Mutations in a minibinder against FabG

The target was the bacterial 3-oxoacyl-[acyl-carrier-protein] reductase FabG.

Target sequence: MLYSMVKGAQNAFIKGLAKELAPSGIRANAVSPGAVKTDMMNRFTQEDITMLEEEIPLGRLASPEEVADVIWFLASKQSSYITGQILSVNGGWYC

Starting binder sequence: GGELIIVIVFDADEDPDEEEIERKLRRLIKEYSPEHPPPFRLVRIRRNKNGYIIQIFFSEGDTLAFLPFLRRIAAFLRRLIRRR

The predicted pose of the binder on its target:
């Protein structure tokens, strides 16, 4: 229950921020990354990484570039009608 | 698990002082919850051809603490933007 409340609060926060800022011509969105292949993953054994990749429907960690590409999309004209949204970039992991 | 990265896109009349904006956002975070670590882990401000992007990274577990700050953050960001 508390965890679901935390996720609901994140959604409400982003939507509220976007609604507050929209009359000023400001868009506000968020990215929620899943497991990303970073130098910090070197602290996990290969077995740990393999188990994690088996839980991810796309079968692999995201590259940092894949997350960055979503951030730049949200900052671009291609997303000009998108505001108040959290985009989960997790390869199908979670839920 | 992971972090939440907030992406805010706006134009500004003048180039903002990025260090000053970062300091103000961090101060607001500290004022919210001195008993808990700041919910925002890192603030980065970037410029692109569409204006300025504010990237705010914060831990997943502090989200309930965000709601009281919504109005303060919005008010601060609105003051960054002057419409003519």
């Amino acid at each position: 229950m508390l965890y679901s409340m935390v996720k609901g609060a994140q959604n409400a926060f982003i939507k509220g921020l976007a609604k507050e800022l929209a009359p000023s011509g400001i868009r506000a969105n968020a990215v929620s990354p899943g497991a990303v292949k970073t130098d910090m993953m070197n602290r996990f054994t290969q077995e740990d990484i393999t188990m994690l990749e088996e839980e991810i429907p796309l079968g692999r960690l995201a590259s940092p570039e894949e997350v960055a590409d979503v951030i730049w999309f949200l900052a671009s004209k291609q997303s000009s009608y998108i505001t108040g949204q959290i985009l989960s970039v997790n390869g199908g992991w979670y839920c | 698990g992971g972090e939440l990265i907030i992406v805010i896109v706006f134009d500004a009349d003048e180039d903002p002082d990025e260090e000053e904006i970062e300091r103000k956002l961090r101060r607001l975070i500290k004022e919210y919850s001195p008993e808990h670590p700041p919910p925002f882990r890192l603030v980065r401000i970037r410029r692109n051809k569409n204006g300025y992007i504010i990237q705010i990274f914060f831990s997943e577990g502090d989200t309930l603490a965000f709601l009281p700050f919504l109005r303060r953050i919005a008010a601060f960001l609105r003051r960054l933007i002057r419409r003519r």

All structures and binding outcomes described here were computed rather than measured.

The first variant was Ile6Thr, in the binder's first strand, where isoleucine lay against target Ile14. Against the starting design, which served as the baseline, it likely lost on binding. No reliable bound arrangement emerged, so there were no new contacts to interpret. A smaller, more polar side chain may have weakened the hydrophobic packing in this particular background.

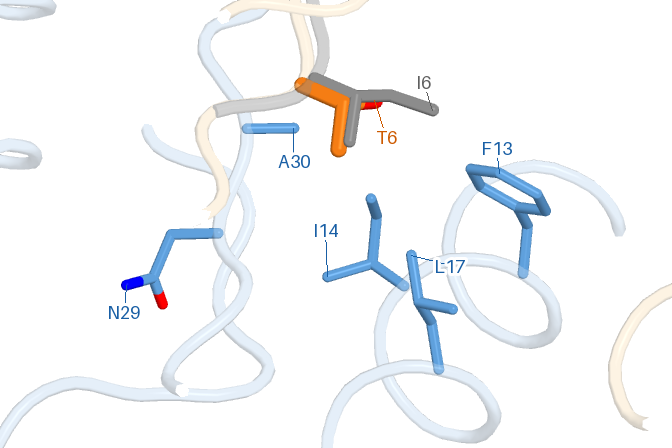
Ile6Thr near target Phe13, Ile14 and Leu17, with the old side chain gray, the new one orange and target residues blue. The close-ups each come from a single predicted structure, whose polar contacts are dashed; a bond that most other predictions lack is treated as absent in the text.

Leu4Val shortened a side chain on the same strand that rested against target Gln10, Ala30, Ser32 and Ile86. The variant was predicted to keep the baseline's affinity and was not adopted. Valine only grazed target Gln10, Ala30 and Val31, suggesting that leucine's closer packing contributed little.

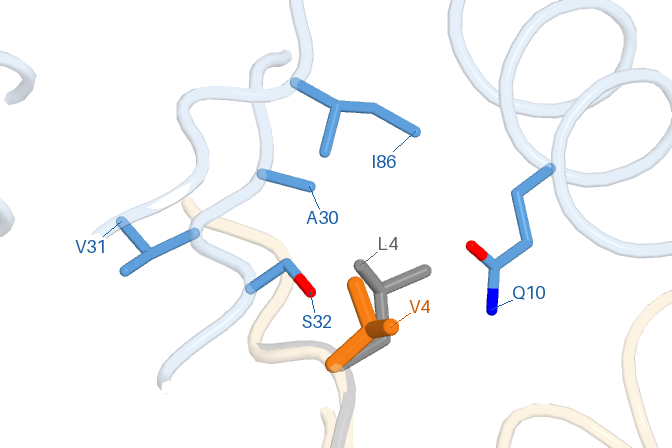
Leu4Val with target Gln10, Ala30, Val31, Ser32 and Ile86.

Next came Leu70Tyr/Leu77Met/Arg83Leu. In the binder's second helix, Leu70 contacted target Phe13 and Leu17, and Leu77 brushed target Leu21 and Ile26; in the tail, Arg83 just reached target Ser24. Relative to the baseline, predicted binding persisted about unchanged, and the mutations were set aside. Tyrosine extended to target Gly16 and Glu20, methionine settled against target Leu21, and the tail leucine found no lasting partner. Covering more surface brought no evident net benefit.

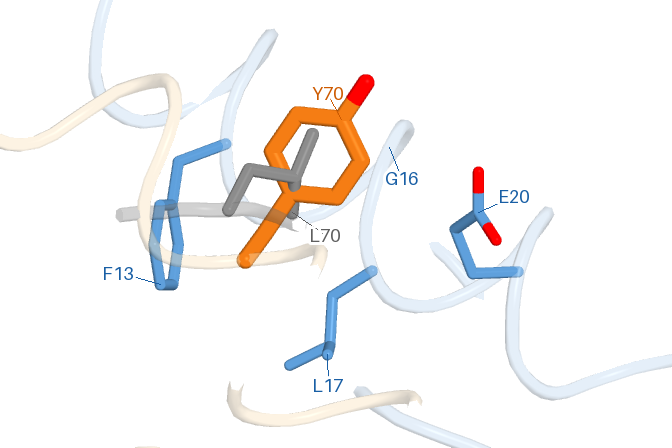
Leu70Tyr with target Phe13, Gly16, Leu17 and Glu20.

Val7Lys changed a first-strand residue whose backbone hydrogen-bonded to that of target Asn29 and whose side chain met target Ile71. Against the baseline, it likely lost on binding. The complex could not be modelled with confidence, but a plausible cause is the cost of burying a charge against a hydrophobic surface.

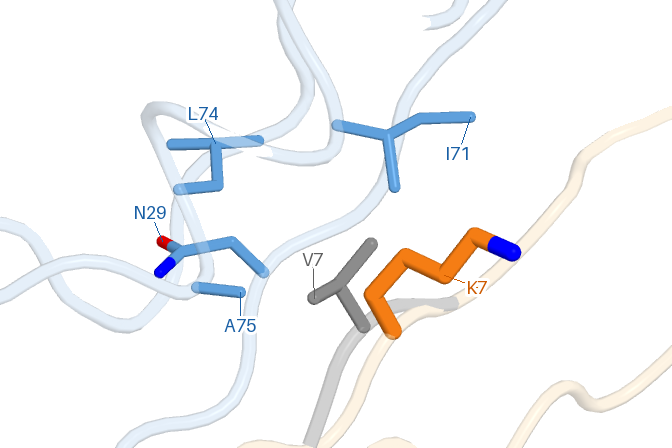
Val7Lys with target Asn29, Ile71, Leu74 and Ala75.

Gly51Arg added a side chain in the binder's third strand, where glycine had no consistent target contact. The variant was predicted to gain a great deal of affinity and became the baseline. Arginine hydrogen-bonded to the backbone of target Ala75 and lay along target Lys77, despite also approaching the positive charge of target Arg27. Its long stem and polar tip probably suited this spot, where a target helix gives way to a loop, though no single contact can be given the credit.

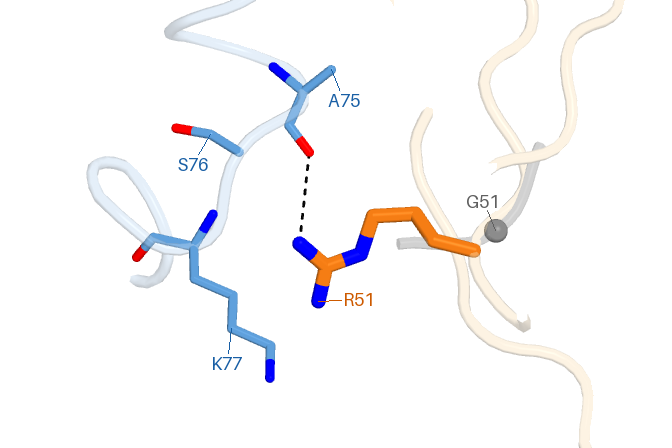
Gly51Arg with target Ala75, Ser76 and Lys77.

Phe10Tyr put a hydroxyl on the first-strand ring that sat against target Ile26. Relative to the new baseline, predicted binding deteriorated sharply. Tyrosine still met Ile26, but binder Arg46 left target Trp72 and binder Ala74 left target Leu21. New contacts from binder Ile45 and Arg47 to Trp72, and from binder Val7 to target Leu74, did not compensate. The site may tolerate a polar group poorly.

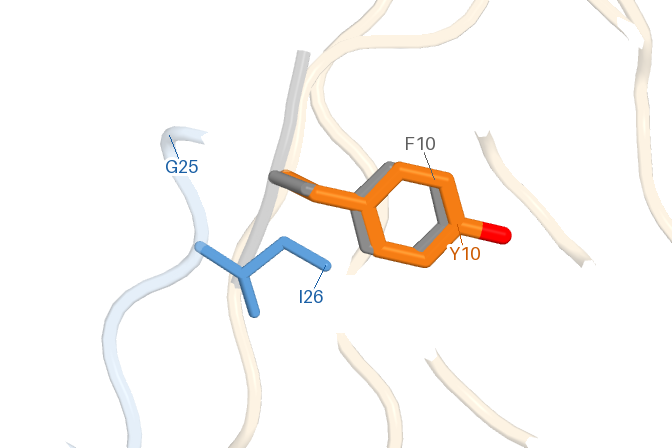
Phe10Tyr with target Gly25 and Ile26.

Val9Ala trimmed the neighbouring binder residue, which paired with the backbone of target Arg27 and touched target Ala75. The variant was expected to lose affinity. Both interactions survived, and binder Val7 picked up target Leu74, so the contacts do not explain the loss. Alanine's smaller volume and weaker preference for strands might.

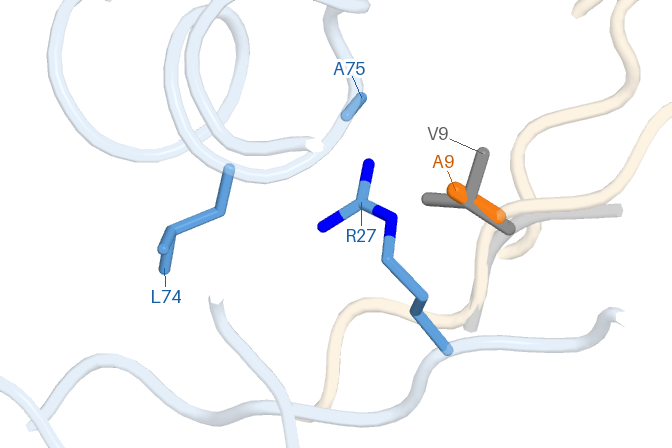
Val9Ala with target Arg27, Leu74 and Ala75.

Phe10Gln replaced the ring beside target Ile26 with a flexible amide. Against the baseline, it likely lost heavily on binding. Glutamine still reached Ile26, but the binder shifted, losing its Arg46 contact with target Trp72 and its Ala74 contact with target Leu21. Gains that included a salt bridge from binder Asp11 to target Arg27 did not rescue it. Together with the tyrosine result, this suggested that the position needed a wholly nonpolar side chain.

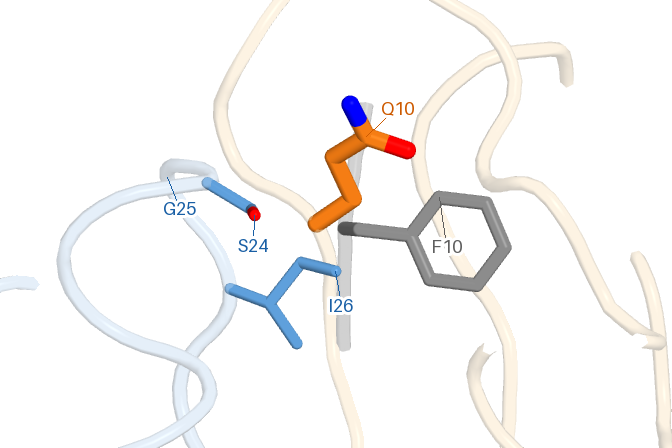
Phe10Gln with target Ser24, Gly25 and Ile26.

Arg51Met removed the charge from the binder residue that bonded to the backbone of target Ala75, leaned on Lys77 and sat near Arg27. Affinity was predicted to fall. Methionine only skimmed those residues, while binder Leu64 gained a contact with target Ala9. Relieving the charge repulsion apparently did not repay the loss of arginine's reach and polar tip.

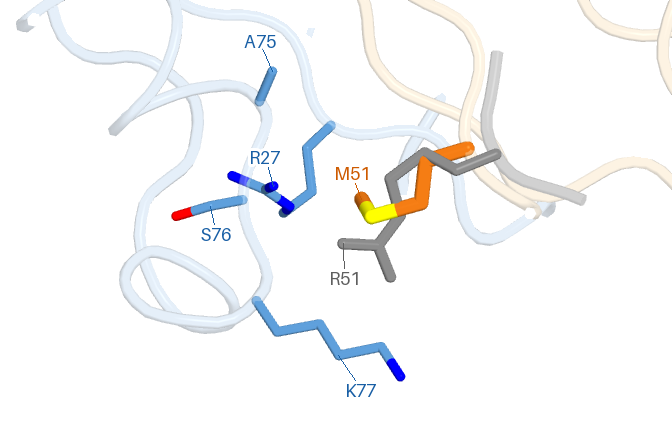
Arg51Met with target Arg27, Ala75, Ser76 and Lys77.

Leu77Ala cut back a second-helix residue in glancing contact with target Leu21 and Ile26. Relative to the baseline, modelled binding deteriorated. Alanine sat against Ile26, while binder Arg78 lost its salt bridge to target Glu20 and met target Ser24. Leucine's bulk may have helped position the helix.

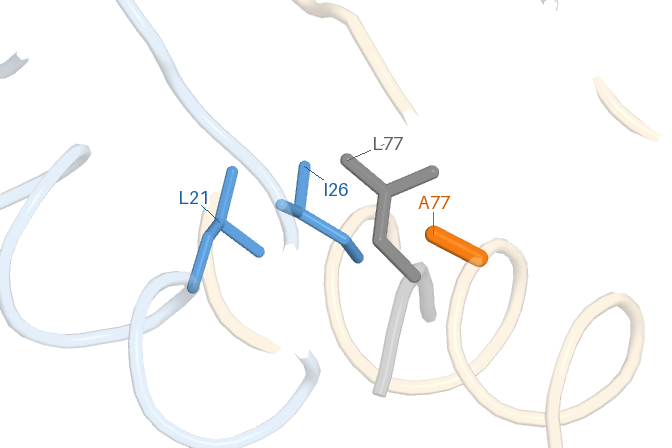
Leu77Ala with target Leu21 and Ile26.

Gly1Glu/Ile5Phe/Ile6Val altered the binder's amino terminus and first strand. Gly1 had no regular partner, Ile5 paired with the backbone of target Val31 and touched target Ile71, and Ile6 met target Ile14. Against the baseline, the combination likely lost on binding. Glutamate brushed target Tyr3, phenylalanine added target Pro33, and valine retained Ile14. Meanwhile, binder Val7 traded target Ile71 for Leu74 and Ala75, and binder Arg51 lost its hydrogen bond. The strand may have been seated less well, but no one mutation could be blamed.

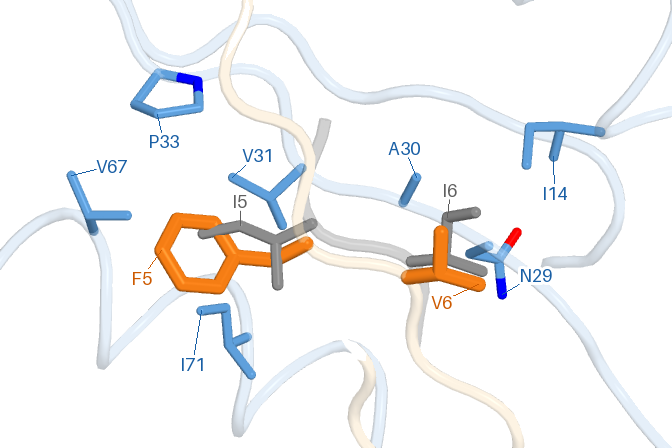
Ile5Phe/Ile6Val with target Ile14, Val31, Pro33 and Ile71.

Arg51Leu put a branched hydrocarbon in place of the arginine that engaged target Ala75 and Lys77. The variant was predicted to suffer a large loss of affinity. Leucine touched Ala75 without the hydrogen bond, and the binder moved, its Arg46 leaving target Trp72 as its Ile53 reached target Ile71. As with methionine, hydrophobic bulk seemed a poor substitute for arginine.

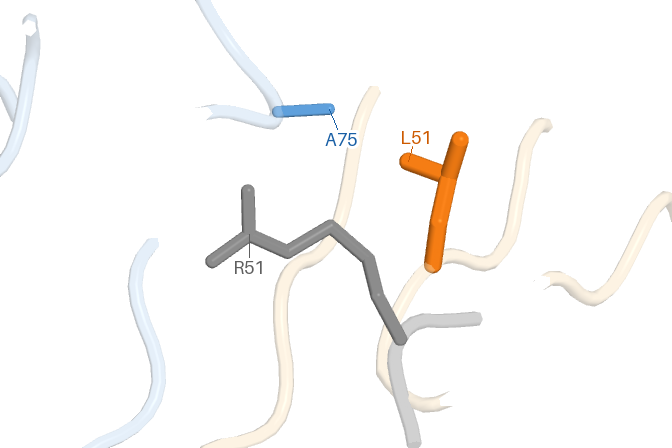
Arg51Leu with target Ala75, the old binder superimposed on the new pose.

Ile5Phe was then tried alone, at the strand position contacting target Val31 and Ile71. Predicted binding remained about level with the baseline, which stayed in place. The ring added target Pro33 and the backbone pairing held; binder Val7 also gained target Leu74, and binder Thr63 gained target Phe13. There appeared to be room for a larger residue. Binder Arg51 lost its hydrogen bond here too, so that bond alone probably did not explain arginine's value.

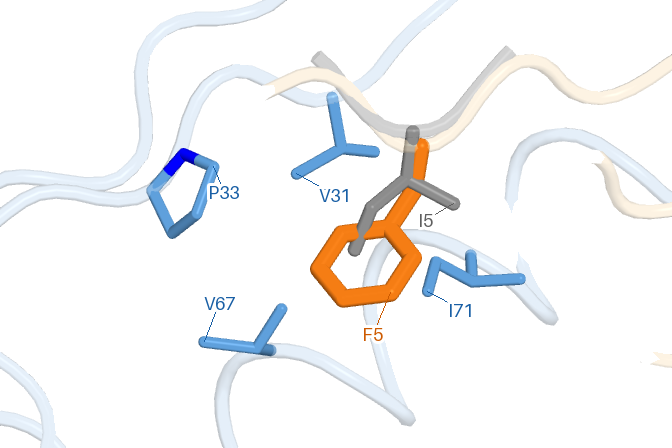
Ile5Phe with target Val31, Pro33, Val67 and Ile71.

Leu4Val/Ile6Val/Phe66Met changed both the first strand and the second helix. Binder Leu4 had contacted target Gln10, Ala30, Ser32 and Ile86, binder Ile6 target Ile14, and binder Phe66 target Phe13. Against the baseline, the variant likely won on binding, and all three mutations were carried forward with Gly51Arg. In the binder, Val4 made only light contacts, Val6 kept target Ile14, and Met66 had no persistent hold on the target. However, binder Phe58 and Thr63 now met target Phe13, and binder Ile5 reached target Pro33. Slimmer side chains may have let their neighbours settle closer, though the gain belongs to the set as a whole.

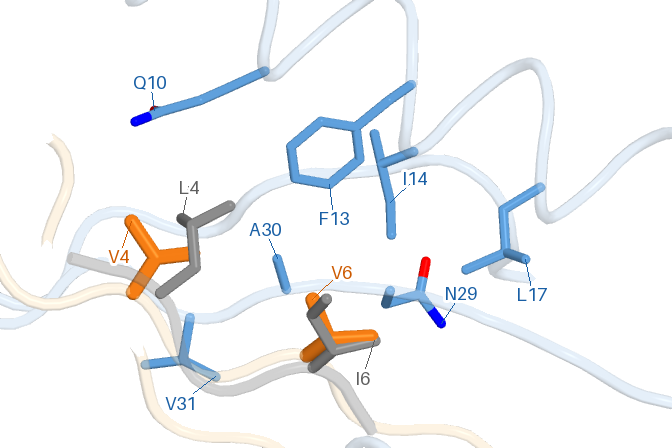
Leu4Val/Ile6Val with target Gln10, Phe13, Ile14, Ala30 and Val31.

Val4Leu/Leu67Phe/Arg78Lys restored leucine where valine grazed target Gln10, Ala30 and Val31. It also changed the binder helix, where Leu67 touched target Phe13 and Arg78 formed a salt bridge with target Glu20. The variant was expected to keep the new baseline's affinity and was not retained. Leucine recovered its earlier packing, phenylalanine added target Ala9, and lysine kept the bridge while reaching target Leu21. Binder Arg71 also engaged Phe13 and Glu20, but binder Val6, Val7 and Phe58 lost hydrophobic contacts, so gains and losses may have cancelled.

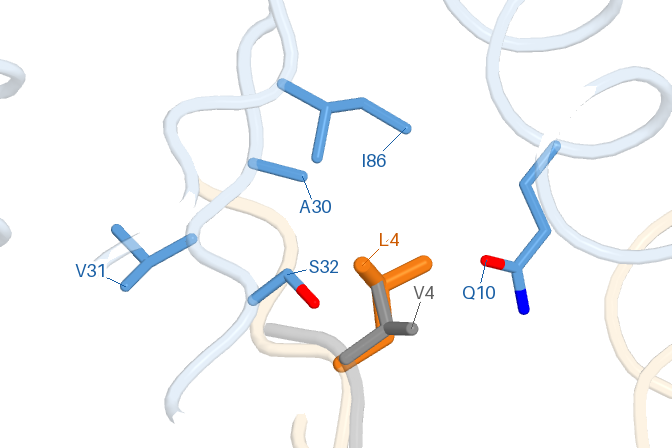
Val4Leu with target Gln10, Ala30, Val31, Ser32 and Ile86.

Val7Leu/Ile8Val/Arg46Thr lay in the binder's sheet. Val7 contacted target Asn29 and Ile71, Ile8 lightly touched target Leu17, Leu21 and Ile26 through Ala28, and Arg46 rested on target Trp72. Predicted binding was essentially unchanged, so the baseline stood. Leucine kept the pairing and added target Leu74, valine remained loosely engaged, and threonine still met Trp72. Binder Ile5 lost target Pro33, and binder Gln55 lost target Ile71. The sheet seemed to accept changes that left its first strand paired and hydrophobic.

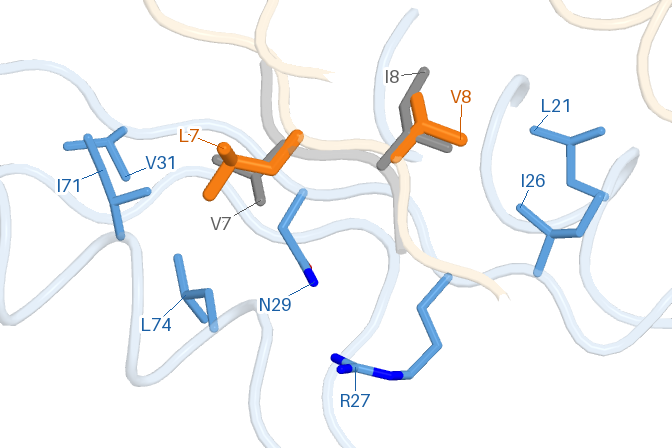
Val7Leu/Ile8Val with target Leu21, Ile26, Asn29, Ile71 and Leu74.

Asn48Arg/Leu67Phe/Arg78Lys combined a change at second-strand Asn48, by then without a stable target contact, with the helix mutations facing target Phe13 and Glu20. Against the baseline, it likely tied on binding and was left behind. Arginine reached target Trp72, phenylalanine again added target Ala9, and lysine kept the salt bridge and added target Leu21. These extra contacts apparently offered little.

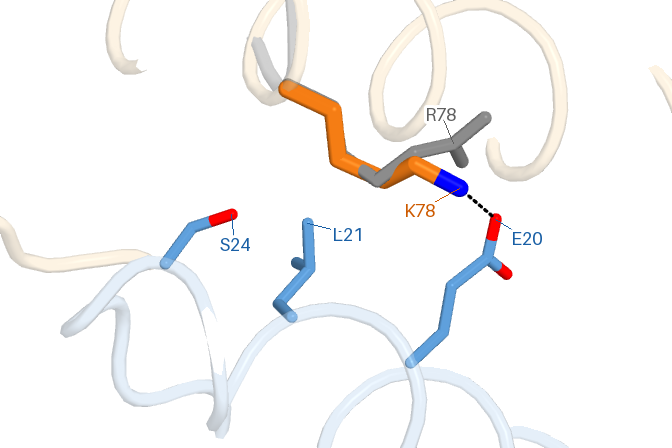
Arg78Lys with target Glu20, Leu21 and Ser24.

Phe58Leu/Leu67Val/Ala74Asn shrank the third-strand and helix residues lying against target Phe13 and enlarged the helix alanine facing target Leu21. The variant was predicted to lose affinity by a wide margin. Leucine kept Phe13 and binder Met66 joined it, but valine lost contact. Asparagine stayed against Leu21 and hydrogen-bonded to target Glu20. Elsewhere, the binder lost its Glu60 salt bridge to target Lys7, its Thr63 hydrogen bond to target Gln10 and its Ile5 contact with target Pro33. Valine and asparagine both favor helices less than the residues they replaced and may have unsettled this one, though none of the mutations was tested separately.

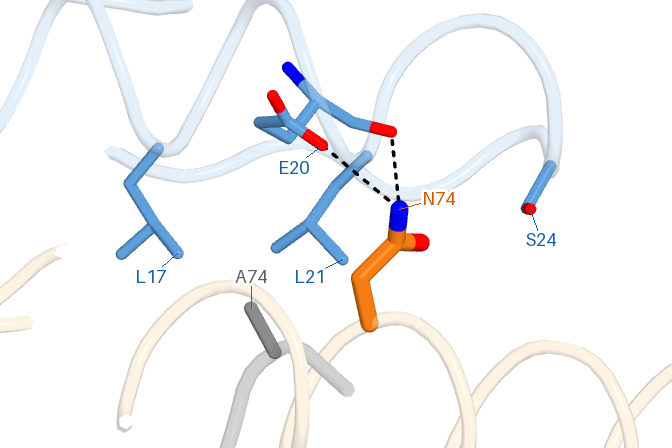
Ala74Asn with target Leu17, Glu20, Leu21 and Ser24.

Val6Thr exchanged a methyl for a hydroxyl on the strand residue touching target Ile14. Relative to the baseline, predicted binding held about steady, and valine was kept. Threonine only skimmed target Ile14, Leu17, Asn29 and Ala30; binder Phe58 and Thr63 lost target Phe13, and Thr63 also lost target Ala9. Since threonine had been unfavorable in the starting design, its cost seemed to depend on the surrounding residues and on what it replaced.

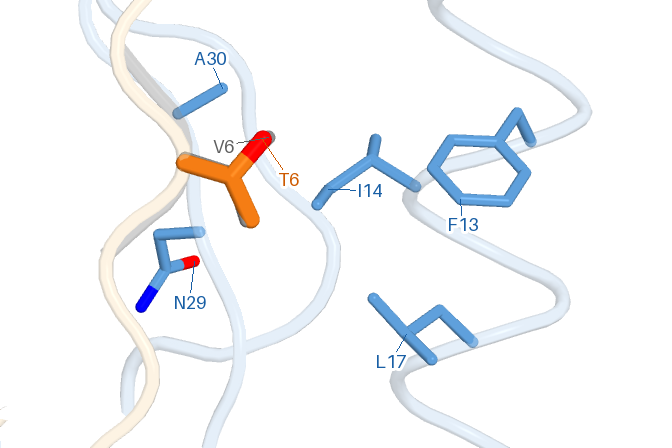
Val6Thr with target Phe13, Ile14, Leu17, Asn29 and Ala30.

The best design overall carried Leu4Val/Ile6Val/Gly51Arg/Phe66Met. It was predicted to bind far better than the starting design, and its interface was modelled with confidence.

Final binder sequence: GGEVIVVIVFDADEDPDEEEIERKLRRLIKEYSPEHPPPFRLVRIRRNKNRYIIQIFFSEGDTLAMLPFLRRIAAFLRRLIRRR

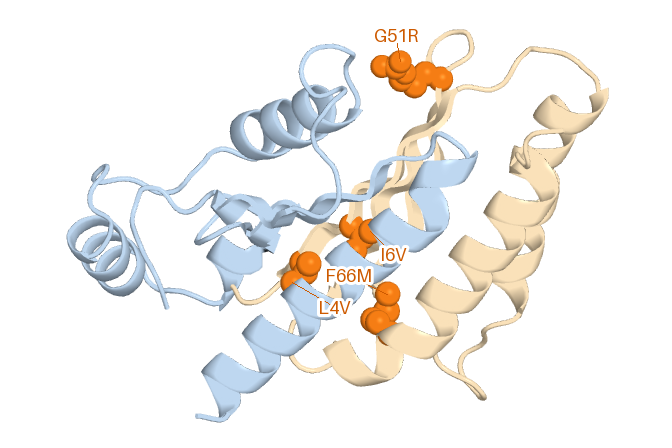
The final complex, with the target pale blue, the binder pale orange and the side chains that differ from the start as orange spheres.

The predictions favor a binder whose first strand pairs, through the backbones of positions 5, 7 and 9, with target Val31, Asn29 and Arg27. Its side chains there should be hydrophobic to meet target Ile71 and Ala75: isoleucine or phenylalanine at 5, valine or possibly leucine at 7, and valine at 9. The clearest preferences are for phenylalanine at binder position 10, against target Ile26, and arginine at 51, beside target Ala75. Valines at 4 and 6 with methionine at 66 are favored as a group. The preferred model also surrounds target Phe13 with binder Phe58, Thr63, Leu67 and Leu70, keeps a small Ala74 against target Leu21 and a bulky residue at 77, and forms salt bridges from binder Glu60 to target Lys7 and from a basic residue at 78 to target Glu20.

In the binder, the predictions argue against lysine at 7, polar groups at 10, alanine at 9 or 77, hydrophobic replacements at 51, and shrinking 58 and 67 while placing asparagine at 74. Threonine at 6 is tolerated only in context, and larger side chains that simply touch more of the target should not be expected to improve binding.